Interviewer: The starting design is a nanobody against a Fido domain-containing protein.

The target: MQLDTLVPVDQRPDADQLSAILDLCAWAHAEWIRIHPFANGNGRTARLWANSLALRYGLPPFIRLRPRPDNGYGDAGAKAMQGDWRPTAVVFQRLLDAFIEEH

The nanobody: QVQLQESGGGSVQAGGSLRLSCVASGSVSSIRVTDWYRQAPGKQRELVAGITSGGYTDYGDFVKGRFTISRDNAKNTVYLQMDSLKPEDTAVYYCAALSRLSIYRRSRYWGHGTQVTVSS

A model of the two together, with the target as the first chain:
């Protein structure tokens, strides 16, 4: 699947919209981690949820489901458990940029 | 249009310290995050540390506690202080700058890398 087919041609987010979409994805991921609804699979489920939001708003599914991301992801998850979602937003910016470079 | 120059690499004995520097030039006001990555032979590049324009710092899981990232805005320079070095820290260390967000073009810029070698 080509990267350009995942970004709607007629819905091109500007820089402010991109920032807002990444913040939403990061917040949703972090809240899922904080709530911790399952015995296992909370990380993978959170990443799937965040990718679904990304796709809804015209971004590619830039968050690798497995293996789990590096790029500060573990540290950000620990802070999300304490209610701080903003470290996850920094991780997601790194992941999006890596995805774009790779594709 | 950001250019990055690393310095401060070299050889050191286990337990020693090094301070890496990354000087940015060009459109430096556009930088949102500056990161240090490392890559050892045969391994994937991995995040060591990052610092945002607002001063928030984060670290890769394996280096937290031994390394400290910091920034001098007057000099457009980001530092990585590396203490208690171990042979497994041997790698090429790269500076990377993430500028304005974009899905349409590359927004990450890389330096050339500086070698760090930690012996016995």

How does it sit?

Designer: Mostly against helices. Numbering each chain sequentially, binder D35 and D58 form salt bridges with target R94, CDR2 rests on target P87 and V90, and CDR3 reaches target L18, L96 and I100. Every structure and outcome here is a model's prediction, not a laboratory measurement.

Interviewer: The first trial is Y56W in CDR2, where the tyrosine hydrogen-bonds to target K79 and packs against P87 and V90. Is predicted binding worse?

Designer: Yes, worse. The model cannot place the binder confidently, perhaps because the larger ring fits poorly.

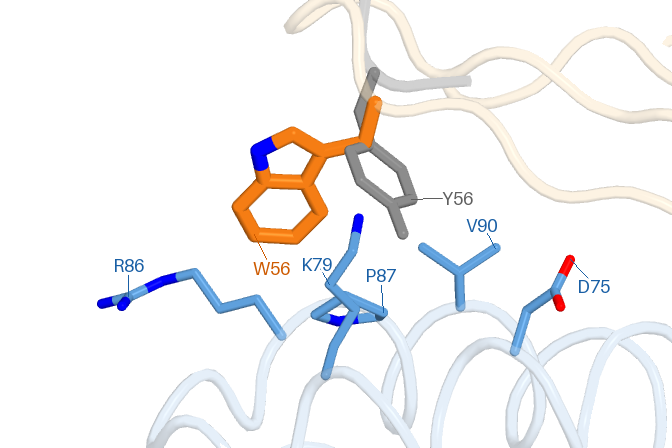
Y56W near target K79, P87 and V90, with the old side chain gray, the new one orange and target residues blue. Throughout, dashed lines are the polar contacts of just the one model drawn; some don't hold up in repeat predictions, and the text doesn't count them.

Interviewer: S107G removes a CDR3 serine that hydrogen-bonds to target D97. A predicted upgrade or downgrade?

Designer: A downgrade, with no reliable pose. Glycine lacks the hydroxyl and may loosen the loop.

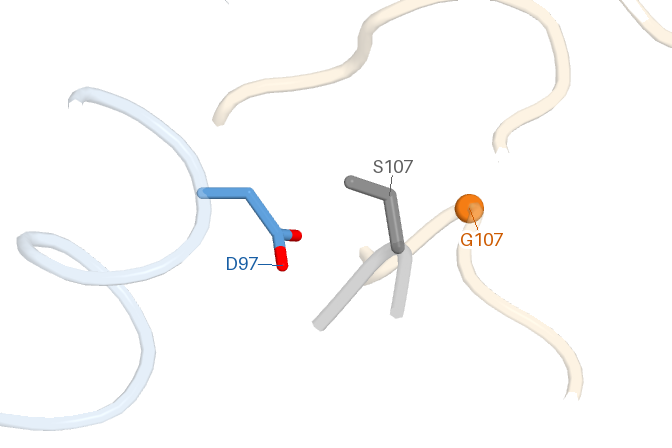
S107G beside target D97.

Interviewer: S102Y replaces a CDR3 serine that grazes target L18 and I100. Gain, loss or neutral for modelled binding?

Designer: Loss. The placement becomes uncertain; there may be too little room for a ring.

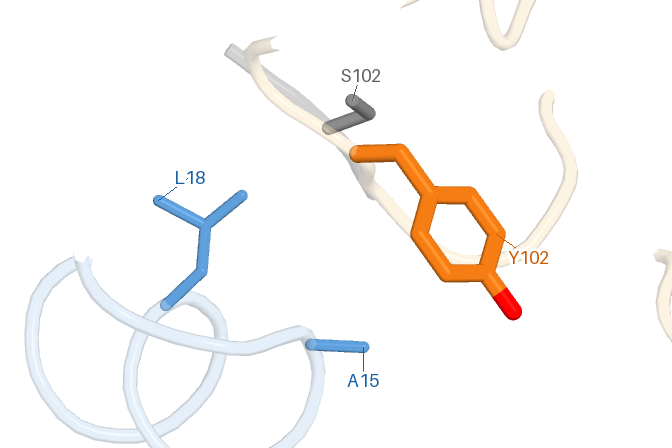
S102Y near target A15 and L18.

Interviewer: Y56S shrinks the tyrosine lying against target K79, P87 and V90. Is the expected effect enhancing, neutral or detrimental?

Designer: Neutral, so the starting sequence remains the working design. Serine makes no lasting contact, suggesting that the tyrosine's interactions are dispensable here.

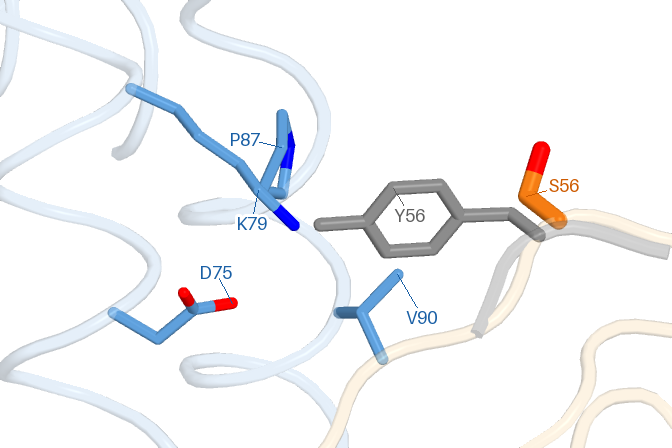
Y56S near target K79, P87 and V90.

Interviewer: I103L alters a CDR3 residue nestled against target L18, L59, L96 and I100. Which way does predicted binding move?

Designer: Upward, and the working design takes I103L. Leucine meets target P13, L18 and L59. It branches farther from the backbone than isoleucine, which may suit this hydrophobic patch.

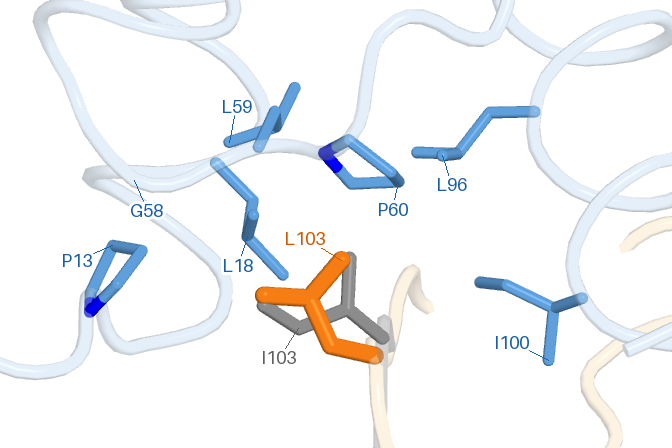
I103L among target P13, L18, L59, L96 and I100.

Interviewer: G54K/D58N is in CDR2. The glycine has no stable contact, and the aspartate pairs with target R94. Does this make a weaker binder in the model?

Designer: Much stronger, in fact, and both mutations are kept. Binder N58 hydrogen-bonds to target D75, R94 and the G72 backbone, while the backbones of binder Y59 and S107 gain bonds to target D75 and D97, respectively. Binder K54 finds no steady partner. A neutral amide plausibly suits a site with both charges, but the trial cannot separate the mutations.

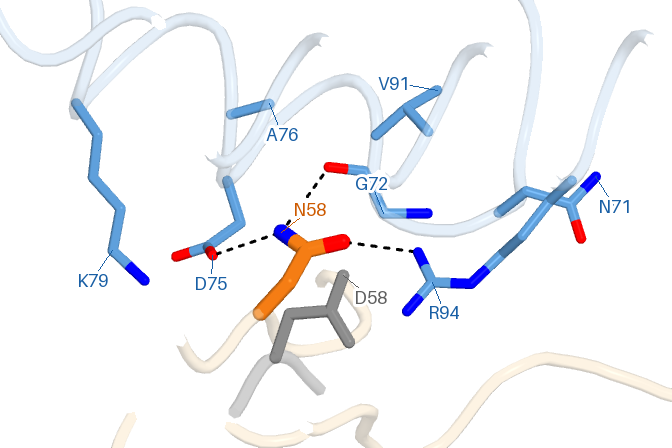
D58N near target G72, D75 and R94.

Interviewer: G50Y replaces a CDR2 glycine that just brushes target R94. Is it predicted to bind worse than the working design?

Designer: Yes, far worse. No convincing pose emerges; the ring probably crowds the interface around that arginine.

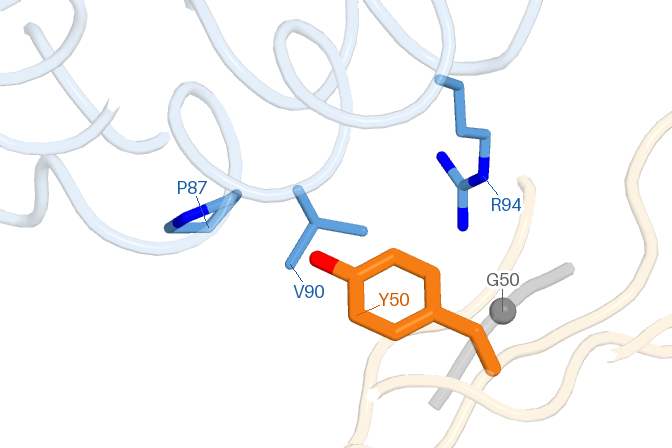
G50Y near target P87, V90 and R94.

Interviewer: L103Y changes the leucine now touching target P13, L18 and I100. Upgrade or downgrade in computed binding?

Designer: A downgrade, despite added hydrogen bonds from binder S99 and S107. Tyrosine lies against target L3, R12 and L59 instead, so it may be too long for leucine's niche.

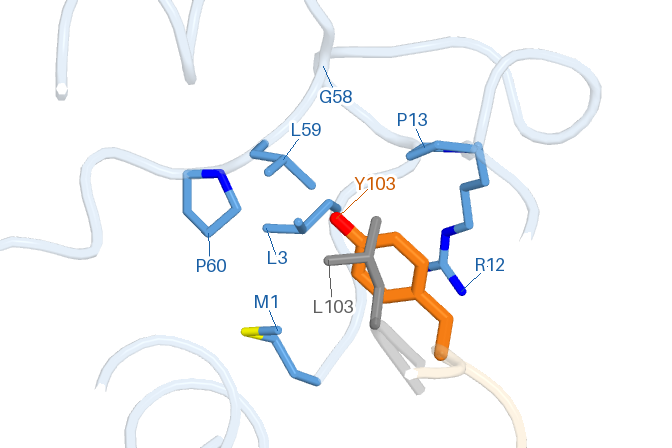
L103Y near target L3, R12, P13 and L59.

Interviewer: Take R32L/Y56K. Binder R32, in CDR1, hydrogen-bonds to target S19, and binder Y56 now leans on target R86. A predicted gain, loss or neither?

Designer: A large loss. The binder adopts a different pose, its L32 without a steady contact and its K56 against target H36. Losing the hydrogen bond or bringing lysine near an arginine could each contribute.

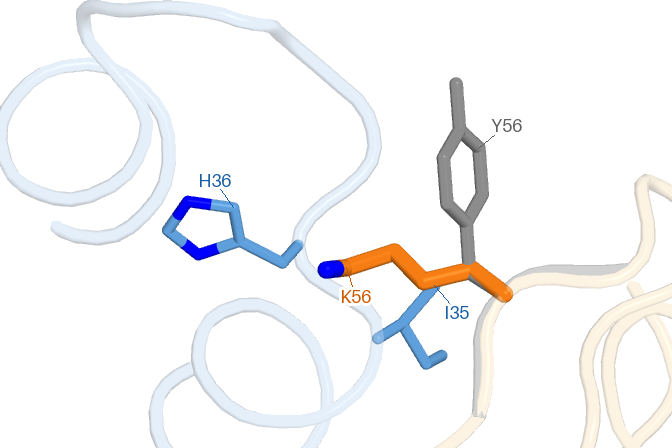
Y56K near target I35 and H36, with the old binder laid onto the new pose.

Interviewer: L101N replaces a CDR3 leucine packed against target L18, S19 and Q93. How would you classify its effect on predicted affinity?

Designer: Strongly enhancing, and it joins the working design. The asparagine only skims target A15, but contacts rearrange elsewhere. Binder K54 now hydrogen-bonds to target S19 and forms a salt bridge with D23. Binder V33 moves from target V90 to Q93, while bonds to target N71 and K79 disappear. Removing the leucine may let the binder settle more favorably.

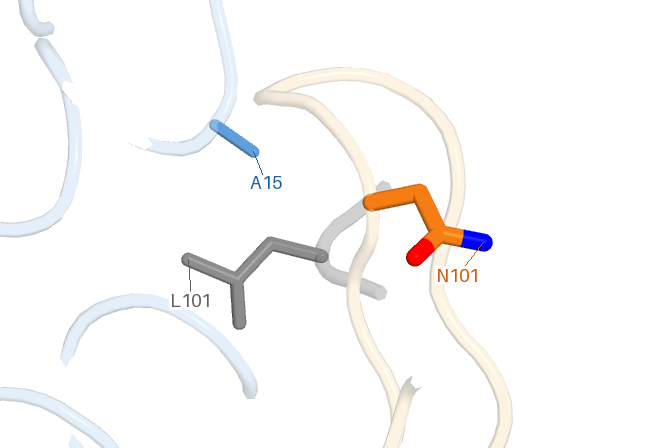
L101N near target A15, with the old binder laid onto the new pose.

Interviewer: In D35E/Y59W, the CDR1 aspartate pairs with target R94, and the CDR2 tyrosine's backbone bonds to target D75. What direction does modelled binding take?

Designer: Sharply downward. Both interactions survive, and tryptophan packs against target D75, but the pose shifts. Binder V33, T52 and K54 lose contacts with target Q93, V90 and S19, respectively. Either larger side chain might be displacing the binder.

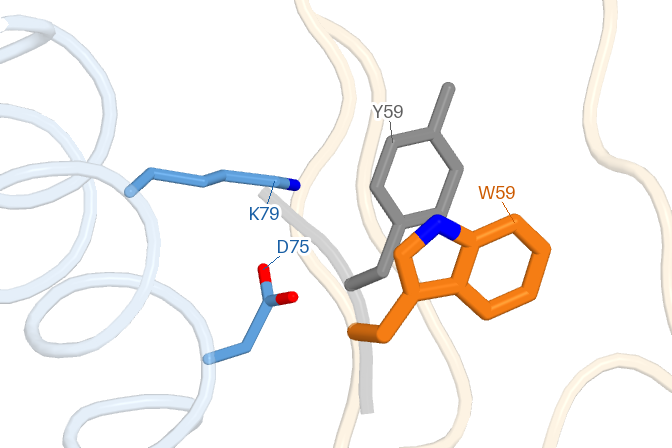
Y59W near target D75 and K79.

Interviewer: K54Y replaces the lysine engaging target S19 and D23. Would you expect a weaker binder?

Designer: Yes, the prediction is weaker. Tyrosine only grazes those residues and target Q93, so the lost charge pairing is a likely cause. Binder R106 also loses a salt bridge to target D97, although binder Y104 gains a hydrogen bond to target R12.

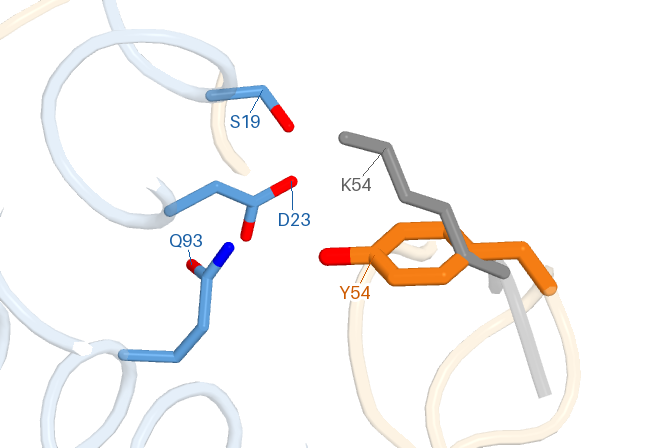
K54Y near target S19, D23 and Q93.

Interviewer: N101H/R108G changes CDR3, where the asparagine skims target A15 and the arginine forms a salt bridge with target D97. Is computed binding worse?

Designer: Yes, worse. Neither replacement holds a contact, and binder R100 leaves target L96. The missing salt bridge could explain it, though histidine may share responsibility.

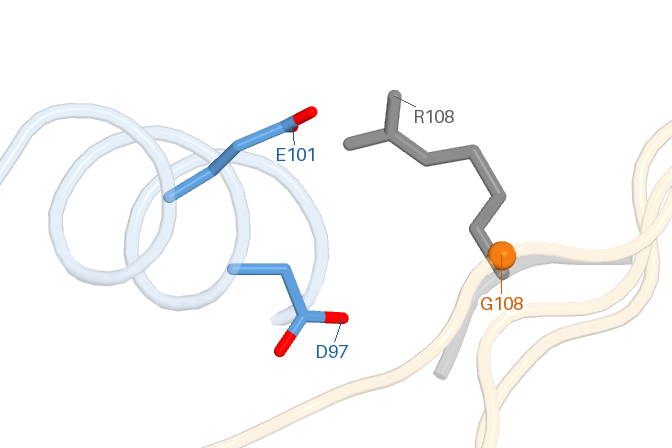
R108G near target D97 and E101.

Interviewer: For R32K/L103E, the arginine now lightly touches target A15 and Q93, and the leucine rests on target P60 and L96. A predicted upgrade or downgrade?

Designer: A steep downgrade, without a trustworthy pose. Burying glutamate in a hydrophobic patch is probably costly, but the lysine's part is unresolved.

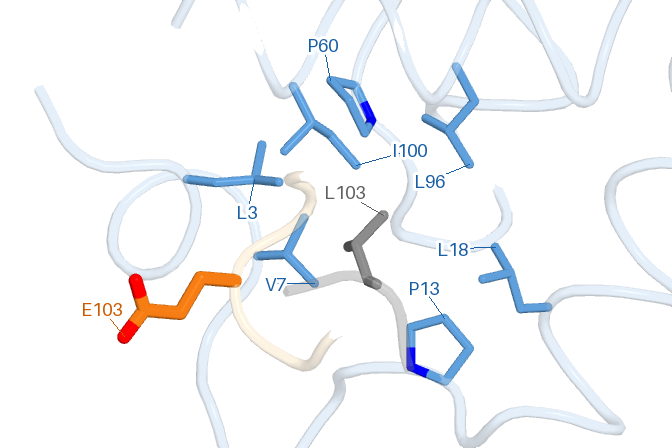
L103E near target L18, P60 and L96, with the variant laid onto the earlier pose.

Interviewer: R100L replaces a CDR3 arginine that lies along target L18, L96 and D97, forming a salt bridge with the last. Gain, loss or neutral in the prediction?

Designer: Neutral, so it is not adopted. Leucine still packs against target L96 and D97, and binder N101 gains a backbone-to-backbone bond with target A15. Those may offset the salt bridge.

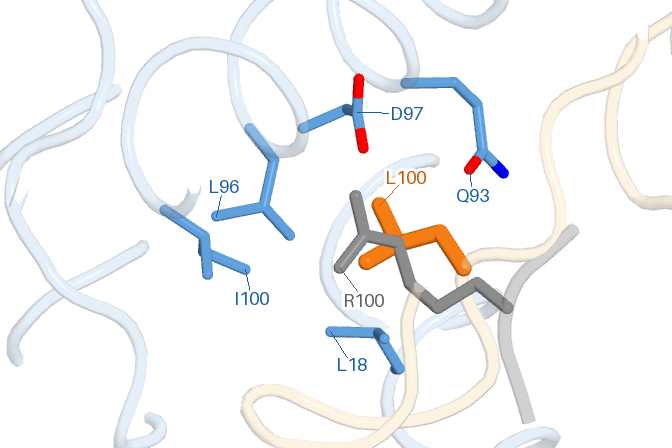
R100L near target L18, L96 and D97.

Interviewer: Y59L/R100L changes that same arginine and the tyrosine whose backbone bonds to target D75. Enhancing, neutral or detrimental for predicted affinity?

Designer: Detrimental. Binder L100 packs only against target L18, binder L59 hardly reaches target D75, and binder N58 loses its bonds to target G72 and D75. Since R100L alone is neutral, suspicion falls on Y59L.

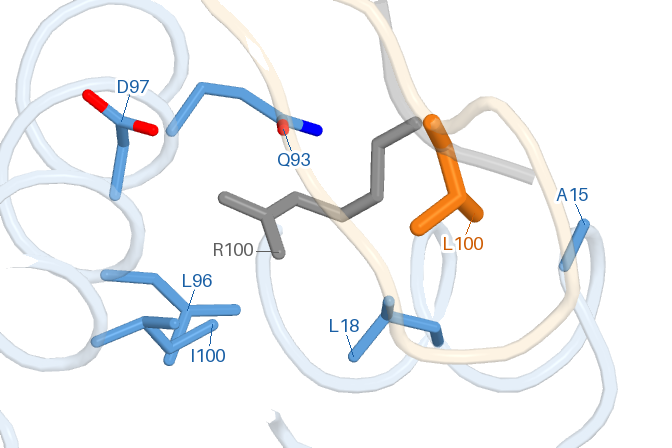
R100L near target L18, L96 and D97.

Interviewer: In N58A/S102G, the asparagine bonds to target G72, D75 and R94, and the serine brushes target L18. Where does predicted binding go?

Designer: Downward. Alanine keeps the packing against target P87 and V90 but loses those hydrogen bonds, and binder Y59 releases target D75. Glycine only grazes target A15 and L18. The lost network seems the likelier cause, though neither mutation is tested alone.

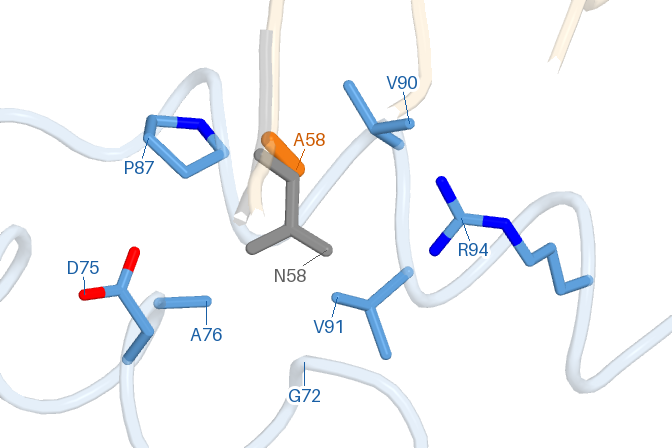
N58A near target G72, D75, P87, V90 and R94.

Interviewer: L98S/Y104I alters CDR3, with the leucine against target D97 and the tyrosine against target R12. Is the modelled binder weaker?

Designer: Yes, weaker. Serine hydrogen-bonds to target D97, but isoleucine leaves target R12 and scarcely touches I100. Binder R100 also slips off target L96. Lost packing from either mutation may outweigh the new bond.

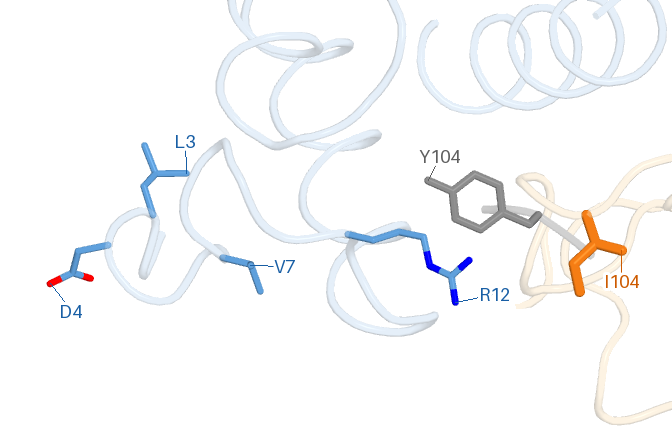
Y104I near target L3, V7 and R12.

Interviewer: Y59L alone replaces the tyrosine whose backbone bonds to target D75. Is it predicted to bind worse than the working design?

Designer: Yes, worse. That bond goes, as do those from binder N58 to target G72 and D75. Binder D61 makes a backbone bond to target D75, but their negative charges sit close together. Tryptophan retains the bond at binder position 59, so an aromatic ring may help position this backbone.

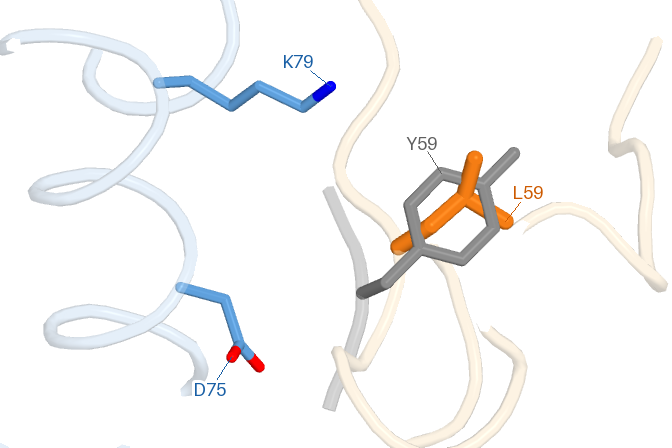
Y59L near target D75 and K79.

Interviewer: Which design comes out best overall?

Designer: The one carrying G54K/D58N/L101N/I103L. It has a confidently modelled interface and is predicted to bind far better than the start.

Its sequence: QVQLQESGGGSVQAGGSLRLSCVASGSVSSIRVTDWYRQAPGKQRELVAGITSKGYTNYGDFVKGRFTISRDNAKNTVYLQMDSLKPEDTAVYYCAALSRNSLYRRSRYWGHGTQVTVSS

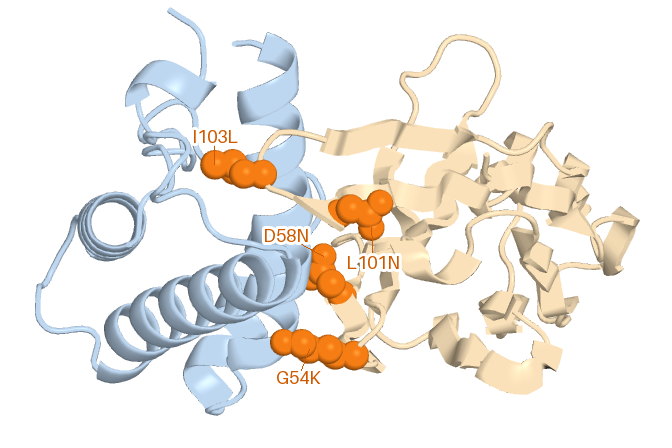
The final complex, with the target pale blue, the binder pale orange and side chains that differ from the start as orange spheres.

Interviewer: What does this target want from a binder?

Designer: The predictions favor a polar network around target G72, D75 and R94, supplied by binder D35, N58 and the backbone of Y59. They favor lysine at binder 54 for target S19 and D23, leucine at binder 103 for the hydrophobic patch around target P60 and L96, and asparagine over leucine at binder 101. Binder R100, R106 and R108 meet the acidic stretch at target D97 and E101, although R100 can become leucine and Y56, in the starting design, serine at little predicted cost.

The predictions disfavor tyrosine at binder 50, 54, 102 or 103, tryptophan at 56, leucine at 59 and glycine at 107. Charge at binder 103 and added bulk at 35 or 59 also look risky, though that evidence comes only from paired mutations.